The target was a type II toxin-antitoxin system YafQ family toxin from Prevotellaceae.

Target sequence: MELKVTTQFKKDLKRYKHHVNLMNSLEIVLCRLQEEGEVAPEYLPHPLRGDYKDCMECHVMDDFLLIWFDKSEPVIKLLRLGSHAELFGKGKKK

Starting antibody Fv, with each chain numbered sequentially: VH: EVQLVQSGAEVKKPGASVKVSCKASGYTFTKYNTYWVRQAPGQGLEWIGEINPKSGRTNFNEKFKSRATLTVDTSTSTAYLELSSLRSEDTAVYYCARGYFLKYWGQGTLVTVSS VL: DIQMTQSPSSLSASVGDRVTITCKASQNIYFFYAWFQQKPGKAPKGLIYSLSRLASGVPSRFSGSGSGTDFTLTISSLQPEDFATYYCQQRLETPKTFGQGTKVEIK

Modelled complex:
Amino acid sequence: MELKVTTQFKKDLKRYKHHVNLMNSLEIVLCRLQEEGEVAPEYLPHPLRGDYKDCMECHVMDDFLLIWFDKSEPVIKLLRLGSHAELFGKGKKK
Amino acid sequence: EVQLVQSGAEVKKPGASVKVSCKASGYTFTKYNTYWVRQAPGQGLEWIGEINPKSGRTNFNEKFKSRATLTVDTSTSTAYLELSSLRSEDTAVYYCARGYFLKYWGQGTLVTVSS
Amino acid sequence: DIQMTQSPSSLSASVGDRVTITCKASQNIYFFYAWFQQKPGKAPKGLIYSLSRLASGVPSRFSGSGSGTDFTLTISSLQPEDFATYYCQQRLETPKTFGQGTKVEIK
């Protein structure tokens, strides 16, 4: 599967470009997604609903999520990279 | 075995059009974009564009967008590049390649544009 | 457009040498790069795809590294069949531009 970097995904990458551990983990996750069309089970992949219909999500590391659209064969569109709070706007600071 | 077999060499005059074919075998044609790249004599590689064979969606290098047309025929697993309004600087070897990492390339098609 | 600049433009080396080719992107391309080998009269061949992975069937003496704007292709022990021109490519955004090439000659 070929990966397509969306405009929003580029903005998310720029936000986290200095987060070395996240970038290293993301590279590993994206490598398998590119080769296999799916991520390894330890990254807890699952489908999303609602506004993200036909999208998949996985946990890259800690609370960081990757969201991609996998219904555009032979291409996987990379949509979002960020924390749950940033992507869904539902987290509250405590 | 993955193969991309391209049509033969072409000689064209300035202002003409050329259509290069690229027949794919050994893989599921609709699982990979088809890329087009050219190489002028003694020069490096230049990306022309790509086509999603399932949707027909294309992406082009802006340099070629007004003159290039990419199409596919999924029934024959064949991709096509048509380049119009040819100029002498379009003289090059034109390659097709399978999109995923561009691991597999066609043998190349020499297009010579001369007056 | 993102420009890719390779160095050196050519080099000569002996069989068994460690060879390093560098590529610099005009802006951050993260890990979205590839490396290709082209022998005279032949089509290019993919060696390293985005995310530092060897293409299937590529010898392990080839490796890629780097991120951001600076990338390297390394041949750990040069073999006679490695005589070729090598190209880097950015794969972050359209147009997916190539470097100008590095010609590797065997002494």
């Amino acid at each position: 599967m070929e990966l397509k970097v969306t405009t929003q995904f580029k903005k998310d990458l720029k936000r986290y470009k200095h987060h070395v551990n996240l970038m290293n983990s993301l590279e590993i996750v994206l490598c398998r997604l590119q080769e296999e069309g799916e991520v390894a089970p330890e990254y807890l992949p699952h489908p999303l609903r609602g506004d993200y219909k036909d999208c998949m999500e996985c946990h890259v590391m800690d609370d960081f999520l990757l969201i991609w659209f996998d219904k555009s064969e032979p291409v996987i569109k990379l949509l979002r990279l960020g924390s749950h709070a940033e992507l869904f706007g539902k987290g509250k600071k405590k | 075995e993955v193969q991309l077999v391209q049509s033969g060499a072409e000689v064209k005059k300035p202002g003409a059009s050329v259509k290069v074919s690229c027949k794919a075998s050994g893989y599921t044609f609709t699982k990979y974009n088809t890329y087009w790249v050219r190489q002028a004599p003694g020069q490096g590689l230049e990306w022309i564009g790509e086509i999603n064979p399932k949707s027909g969606r294309t992406n082009f290098n802006e340099k070629f967008k007004s003159r290039a047309t990419l199409t596919v025929d999924t029934s024959t697993s064949t991709a096509y590049l048509e380049l119009s309004s040819l100029r002498s600087e379009d003289t090059a070897v034109y390659y097709c390649a399978r999109g995923y990492f561009l691991k597999y390339w066609g043998q190349g098609t020499l297009v010579t544009v001369s007056s | 457009d993102i420009q890719m600049t390779q160095s050196p433009s050519s080099l000569s080396a002996s069989v068994g040498d460690r060879v390093t080719i560098t590529c610099k992107a005009s802006q951050n391309i993260y890990f979205f790069y590839a490396w290709f080998q082209q022998k005279p009269g032949k089509a290019p061949k993919g060696l390293i795809y985005s995310l530092s992975r060897l293409a299937s069937g590529v010898p392990s003496r080839f490796s890629g590294s780097g991120s951001g704007t600076d990338f390297t292709l390394t041949i750990s022990s040069l073999q006679p069949e490695d005589f070729a021109t090598y190209y880097c490519q950015q794969r972050l955004e359209t147009p997916k531009t190539f470097g100008q090439g590095t010609k590797v000659e065997i002494k």

All structures and outcomes here came from computational prediction, and none was confirmed by experiment.

## Round 1: light S52

The first substitution was light S52->E, at a CDR-L2 serine that hydrogen-bonded to target E27. When it was modeled, the complex was greatly destabilized, so the starting design remained the parent sequence. The variant had no reliable pose, but replacing a hydrogen-bond donor with a negative charge beside E27 probably caused repulsion.

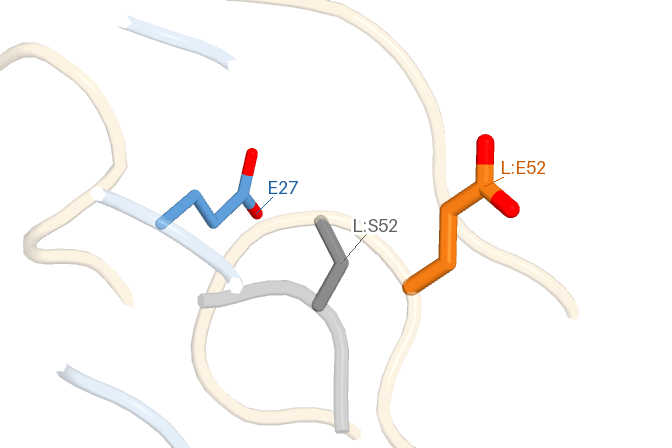
Light S52->E laid onto the parent's pose near target E27, with the old side chain gray, the new one orange and target residues blue. Only one of the repeated predictions is pictured each time, with dashes for its possible hydrogen bonds; the text counts only contacts that most of the models share.

## Round 2: heavy K31 and light L51

Next came heavy K31->V + light L51->H. The lysine only grazed target P74, while the leucine lay against E27, L30 and C31 on a target helix.

Carrying both, the antibody was probably a far weaker binder than the parent sequence, and the pair was dropped. Its placement was uncertain. I suspect that polar histidine suited the greasy helix face poorly, though the two effects could not be separated.

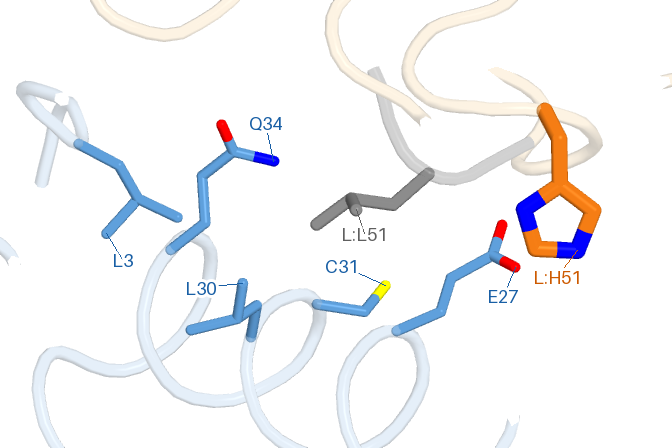
Light L51->H laid onto the parent's pose, with target E27, L30 and C31.

## Round 3: light Y30 and F32

Light Y30->F + F32->W changed two CDR-L1 aromatics. Y30 rested on target L13 and hydrogen-bonded to the backbone of target K14, and F32 touched target V5.

With these applied, contact with the target was expected to weaken, so the parent sequence stayed. No dependable pose emerged. Phenylalanine lacks the hydroxyl for that hydrogen bond and tryptophan needs more room, so either could have contributed.

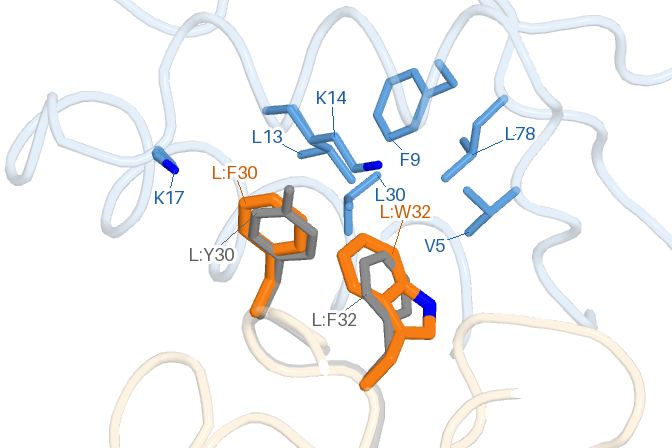
Light Y30->F + F32->W, with target V5, L13 and K14.

## Round 4: light L51 and S52

Light L51->G + S52->D replaced the leucine on target E27, L30 and C31 and the serine bonded to E27. My guess, from the prediction, was that this weakened binding severely, and it was set aside.

The model could not place the variant with confidence. Glycine removed a hydrophobic side chain, and aspartate probably put an acid beside target E27, as glutamate had in round 1.

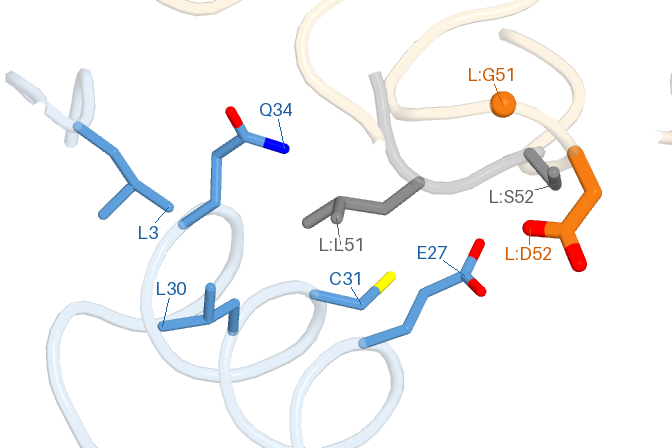
Light L51->G + S52->D laid onto the parent's pose, with target E27, L30 and C31.

## Round 5: light F32

Light F32->W was tried alone, at the ring touching target V5. The modeled complex was strongly destabilized, and the parent sequence was kept.

Without a trustworthy pose, contacts offered no explanation. The result did show that, in this background, tryptophan was unfavorable even with light Y30 intact.

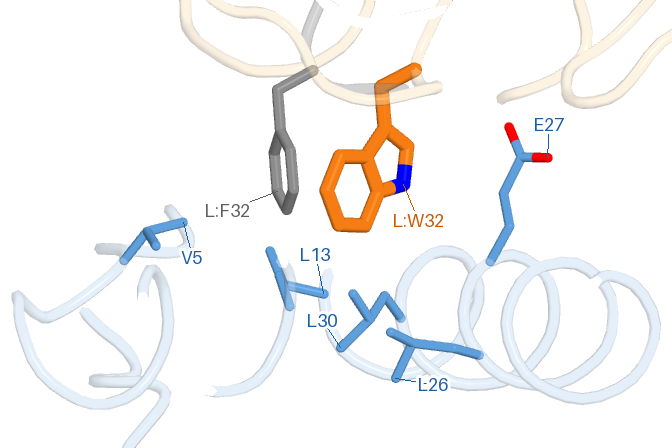
Light F32->W, with target V5, L13 and L30.

## Round 6: light F31 and Y49

This round combined light F31->R + Y49->N. F31 lay across target L26, E27 and L30, and the framework residue Y49 hydrogen-bonded to target E35.

The resulting antibody was predicted to bind much more weakly than the parent sequence and was discarded. Its pose was unresolved. Arginine might have paired with target E27, but it was a poor replacement for a ring against two leucines, and asparagine may have been too short to reach E35.

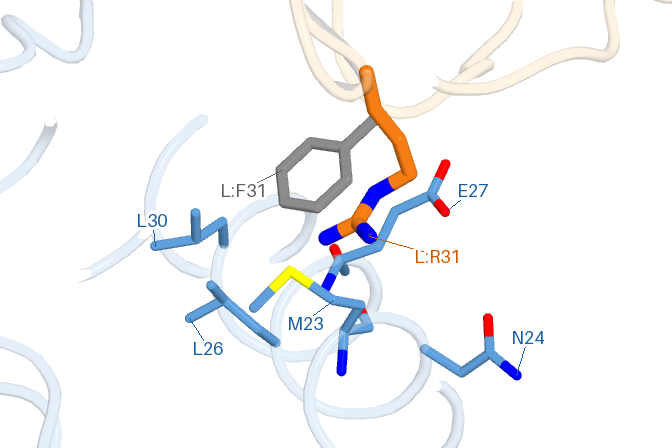
Light F31->R laid onto the parent's pose, with target L26, E27 and L30.

## Round 7: heavy Y35 and light S50

In heavy Y35->R + light S50->Y, the CDR-H1 tyrosine had leaned on target E2 and hydrogen-bonded to it, while the CDR-L2 serine had only brushed target Q34. Contact with the target was predicted to weaken, leaving the parent sequence in place.

Heavy R35 formed a salt bridge with E2, and light Y50 both touched and hydrogen-bonded to Q34. These attractive contacts did not explain the loss. Perhaps arginine was unwelcome so near target K4.

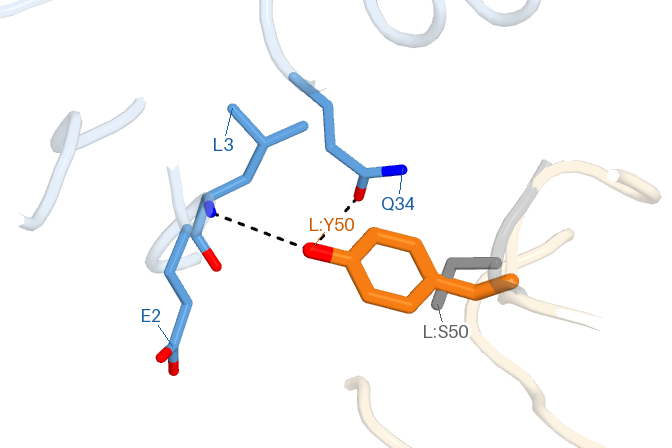
Light S50->Y, with target E2, L3 and Q34.

## Round 8: light K96

Light K96->Y replaced a CDR-L3 lysine that formed a salt bridge with target E2. Judging by the model, it strengthened binding greatly, and the variant became the parent sequence.

Y96 hydrogen-bonded to target K4. That lysine also gained a hydrogen bond from heavy Y35 and a salt bridge with heavy E50, while the backbone of heavy Y100 bonded to target E2. Removing a positive charge probably let K4 settle among these partners, which outweighed the lost salt bridge.

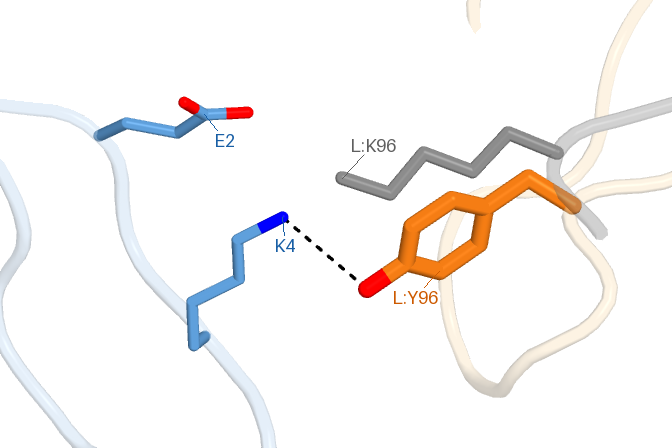
Light K96->Y, with target E2 and K4.

## Round 9: light Y96

Light Y96->W exchanged the tyrosine bonded to target K4 for a larger aromatic. When it was modeled, the complex was destabilized, so tyrosine stayed.

W96 made no consistent contact with the target. Heavy Y35 lost its bond to K4 and its packing against target E2, and heavy Y100 came off target M1, although the light L51 backbone gained a bond to target E27. The site seemed to need tyrosine's size and hydroxyl as well as a neutral side chain.

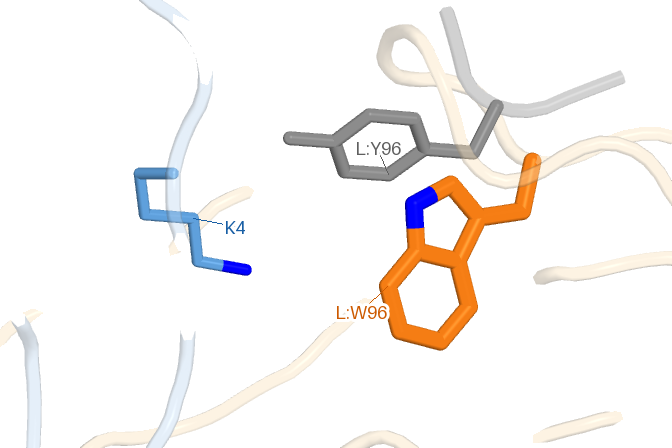
Light Y96->W, with target K4.

## Round 10: heavy N33

Heavy N33->L altered a CDR-H1 asparagine that only skimmed target E2, K4, P74 and V75. Carrying it, the antibody was probably a stronger binder, and it took over as the parent sequence.

Leucine settled against target P74 and V75, nonpolar residues that likely suited it better than an amide. An unfavorable approach between heavy E50 and target E2 also disappeared.

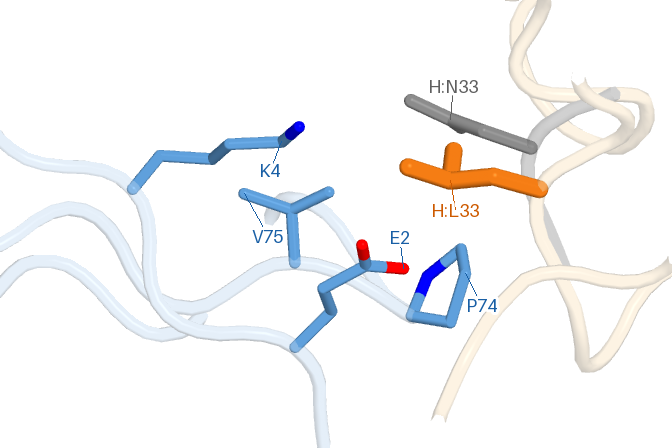
Heavy N33->L, with target E2, K4, P74 and V75.

## Round 11: heavy Y32 and R57

Heavy Y32->F + R57->K involved two peripheral residues. Y32 grazed target P74, and R57, in CDR-H2, had no persistent contact in this parent. Contact with the target was expected to remain about the same, and neither was adopted.

F32 still only grazed P74, and K57 sat near the similarly charged target K77. These conservative swaps at the rim apparently had little to gain or lose.

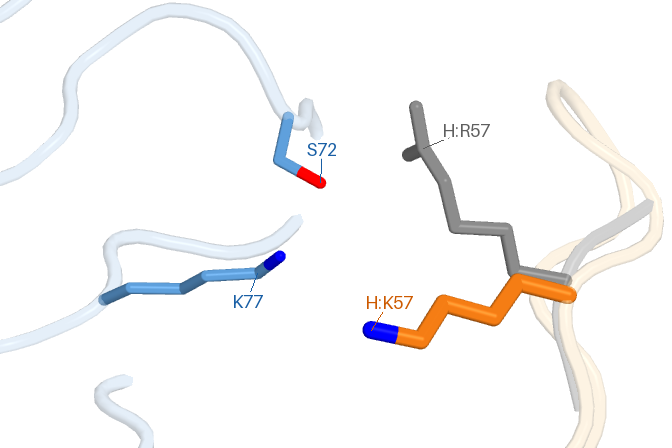
Heavy R57->K, with target S72 and K77.

## Round 12: heavy L33 and Y100

Next was heavy L33->G + Y100->W. L33 covered target P74 and V75. Y100, in CDR-H3, lay against target M1 and Q34, bonded to E2 through its own backbone, and bonded to the backbone of Q34.

My reading of the prediction was that binding weakened, and the parent sequence stood. G33 kept only a faint touch on P74, and W100 only brushed M1 and Q34. Heavy E50 again approached target E2, though light R91 moved away from the like charge of target K4. Lost packing at either position could have accounted for the decline.

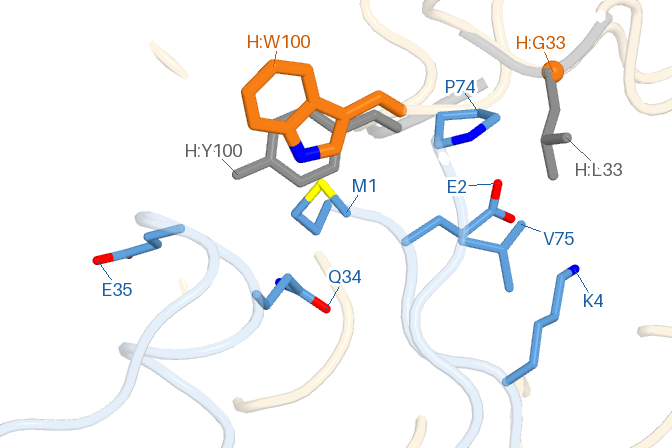
Heavy L33->G + Y100->W, with target M1, E2, Q34, P74 and V75.

## Round 13: heavy F101 and light F32

This round paired heavy F101->Y + light F32->W. By now the CDR-H3 phenylalanine only brushed target Q34, and the light-chain one touched target V5 and L78. The modeled complex was stabilized, and both substitutions entered the parent sequence.

Y101 rested against target E35 and hydrogen-bonded to it. W32 spread across a hydrophobic patch of target V5, L13, L30 and L78. The same tryptophan had fared badly in rounds 3 and 5, so the intervening substitutions or Y101 may have helped accommodate it. Neither was tested alone in this background, so the credit could not be divided.

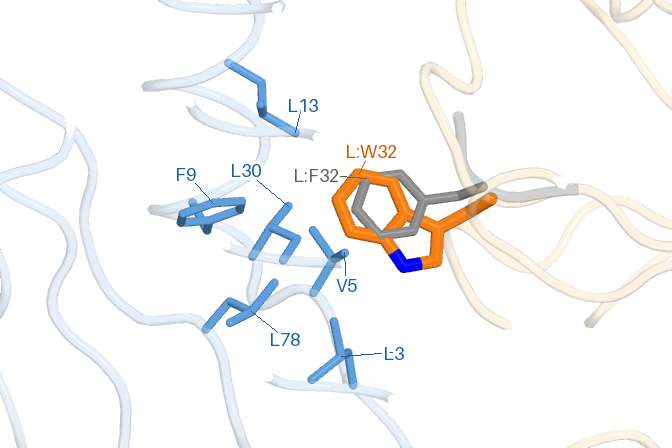
Light F32->W, with target V5, L13, L30 and L78.

## Round 14: light L92

Light L92->F enlarged a CDR-L3 residue lying against target V5 and K10. The variant was probably no different a binder from the parent sequence, and leucine was retained.

The ring kept both contacts and also reached target L13. Light Y30 and W32 already touched that leucine, so further coverage may have added little.

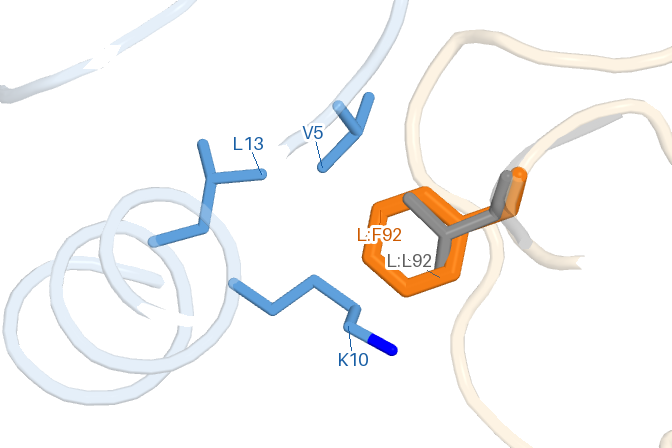
Light L92->F, with target V5, K10 and L13.

## Round 15: heavy L102 and light L92

Heavy L102->F + light L92->F joined a CDR-H3 position with no regular target contact to the one on target V5 and K10. With both applied, contact was expected to weaken, and the pair was not kept.

Light F92 again reached target L13, and heavy F102 still made no lasting contact. Heavy Y101 gained packing and a hydrogen bond with target Q34, but heavy Y100 lost its bond to the Q34 backbone and its packing on target E2. Heavy Y35 also lost its bond to target K4. Since light L92->F alone had been neutral, heavy F102 was the likelier cause, perhaps by shifting CDR-H3.

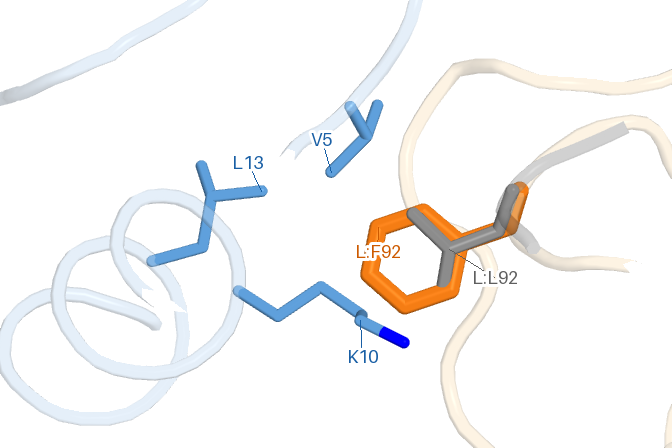
Light L92->F, with target V5, K10 and L13.

## What the predictions favored

The best design came from round 13 and carried heavy N33->L + heavy F101->Y + light F32->W + light K96->Y. It had a confidently modeled interface and was predicted to bind far better than the start.

Final sequence: VH: EVQLVQSGAEVKKPGASVKVSCKASGYTFTKYLTYWVRQAPGQGLEWIGEINPKSGRTNFNEKFKSRATLTVDTSTSTAYLELSSLRSEDTAVYYCARGYYLKYWGQGTLVTVSS VL: DIQMTQSPSSLSASVGDRVTITCKASQNIYFWYAWFQQKPGKAPKGLIYSLSRLASGVPSRFSGSGSGTDFTLTISSLQPEDFATYYCQQRLETPYTFGQGTKVEIK

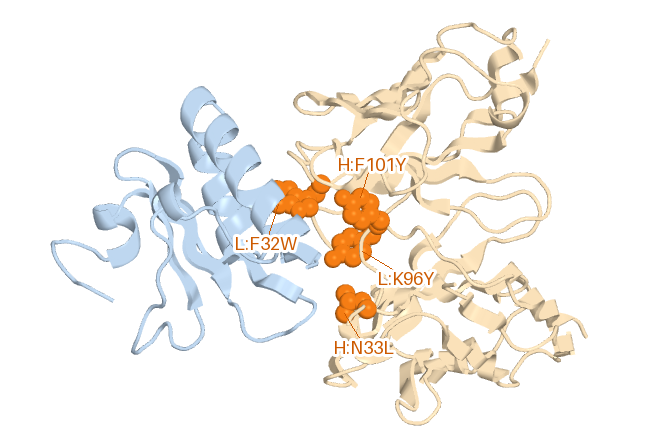
The whole final complex, with the target pale blue, the binder pale orange and side chains that differ from the start as orange spheres.

Around target E2 and K4, the predictions favored neutral hydrogen-bonding tyrosines at light 96 and heavy 35, with heavy E50 pairing with K4. Next door, target P74 and V75 suited a leucine at heavy 33. Tyrosines at heavy 100 and 101 covered target M1, Q34 and E35.

The target's hydrophobic face called for rings and aliphatic side chains: light Y30, F31, L51 and either leucine or phenylalanine at light 92. Light W32 fitted there too, but only alongside the other retained substitutions. Salt bridges from heavy K54, light R53 and light E93 to target E73, E35 and K10, respectively, persisted from start to finish.

The predictions argued against an acid at light 52 beside target E27, and against lysine or tryptophan at light 96. With less certainty, since these came in pairs, they also disfavored polar residues at light 31 and 51, glycine at light 51 or heavy 33, arginine at heavy 35, and extra bulk at heavy 100 and 102.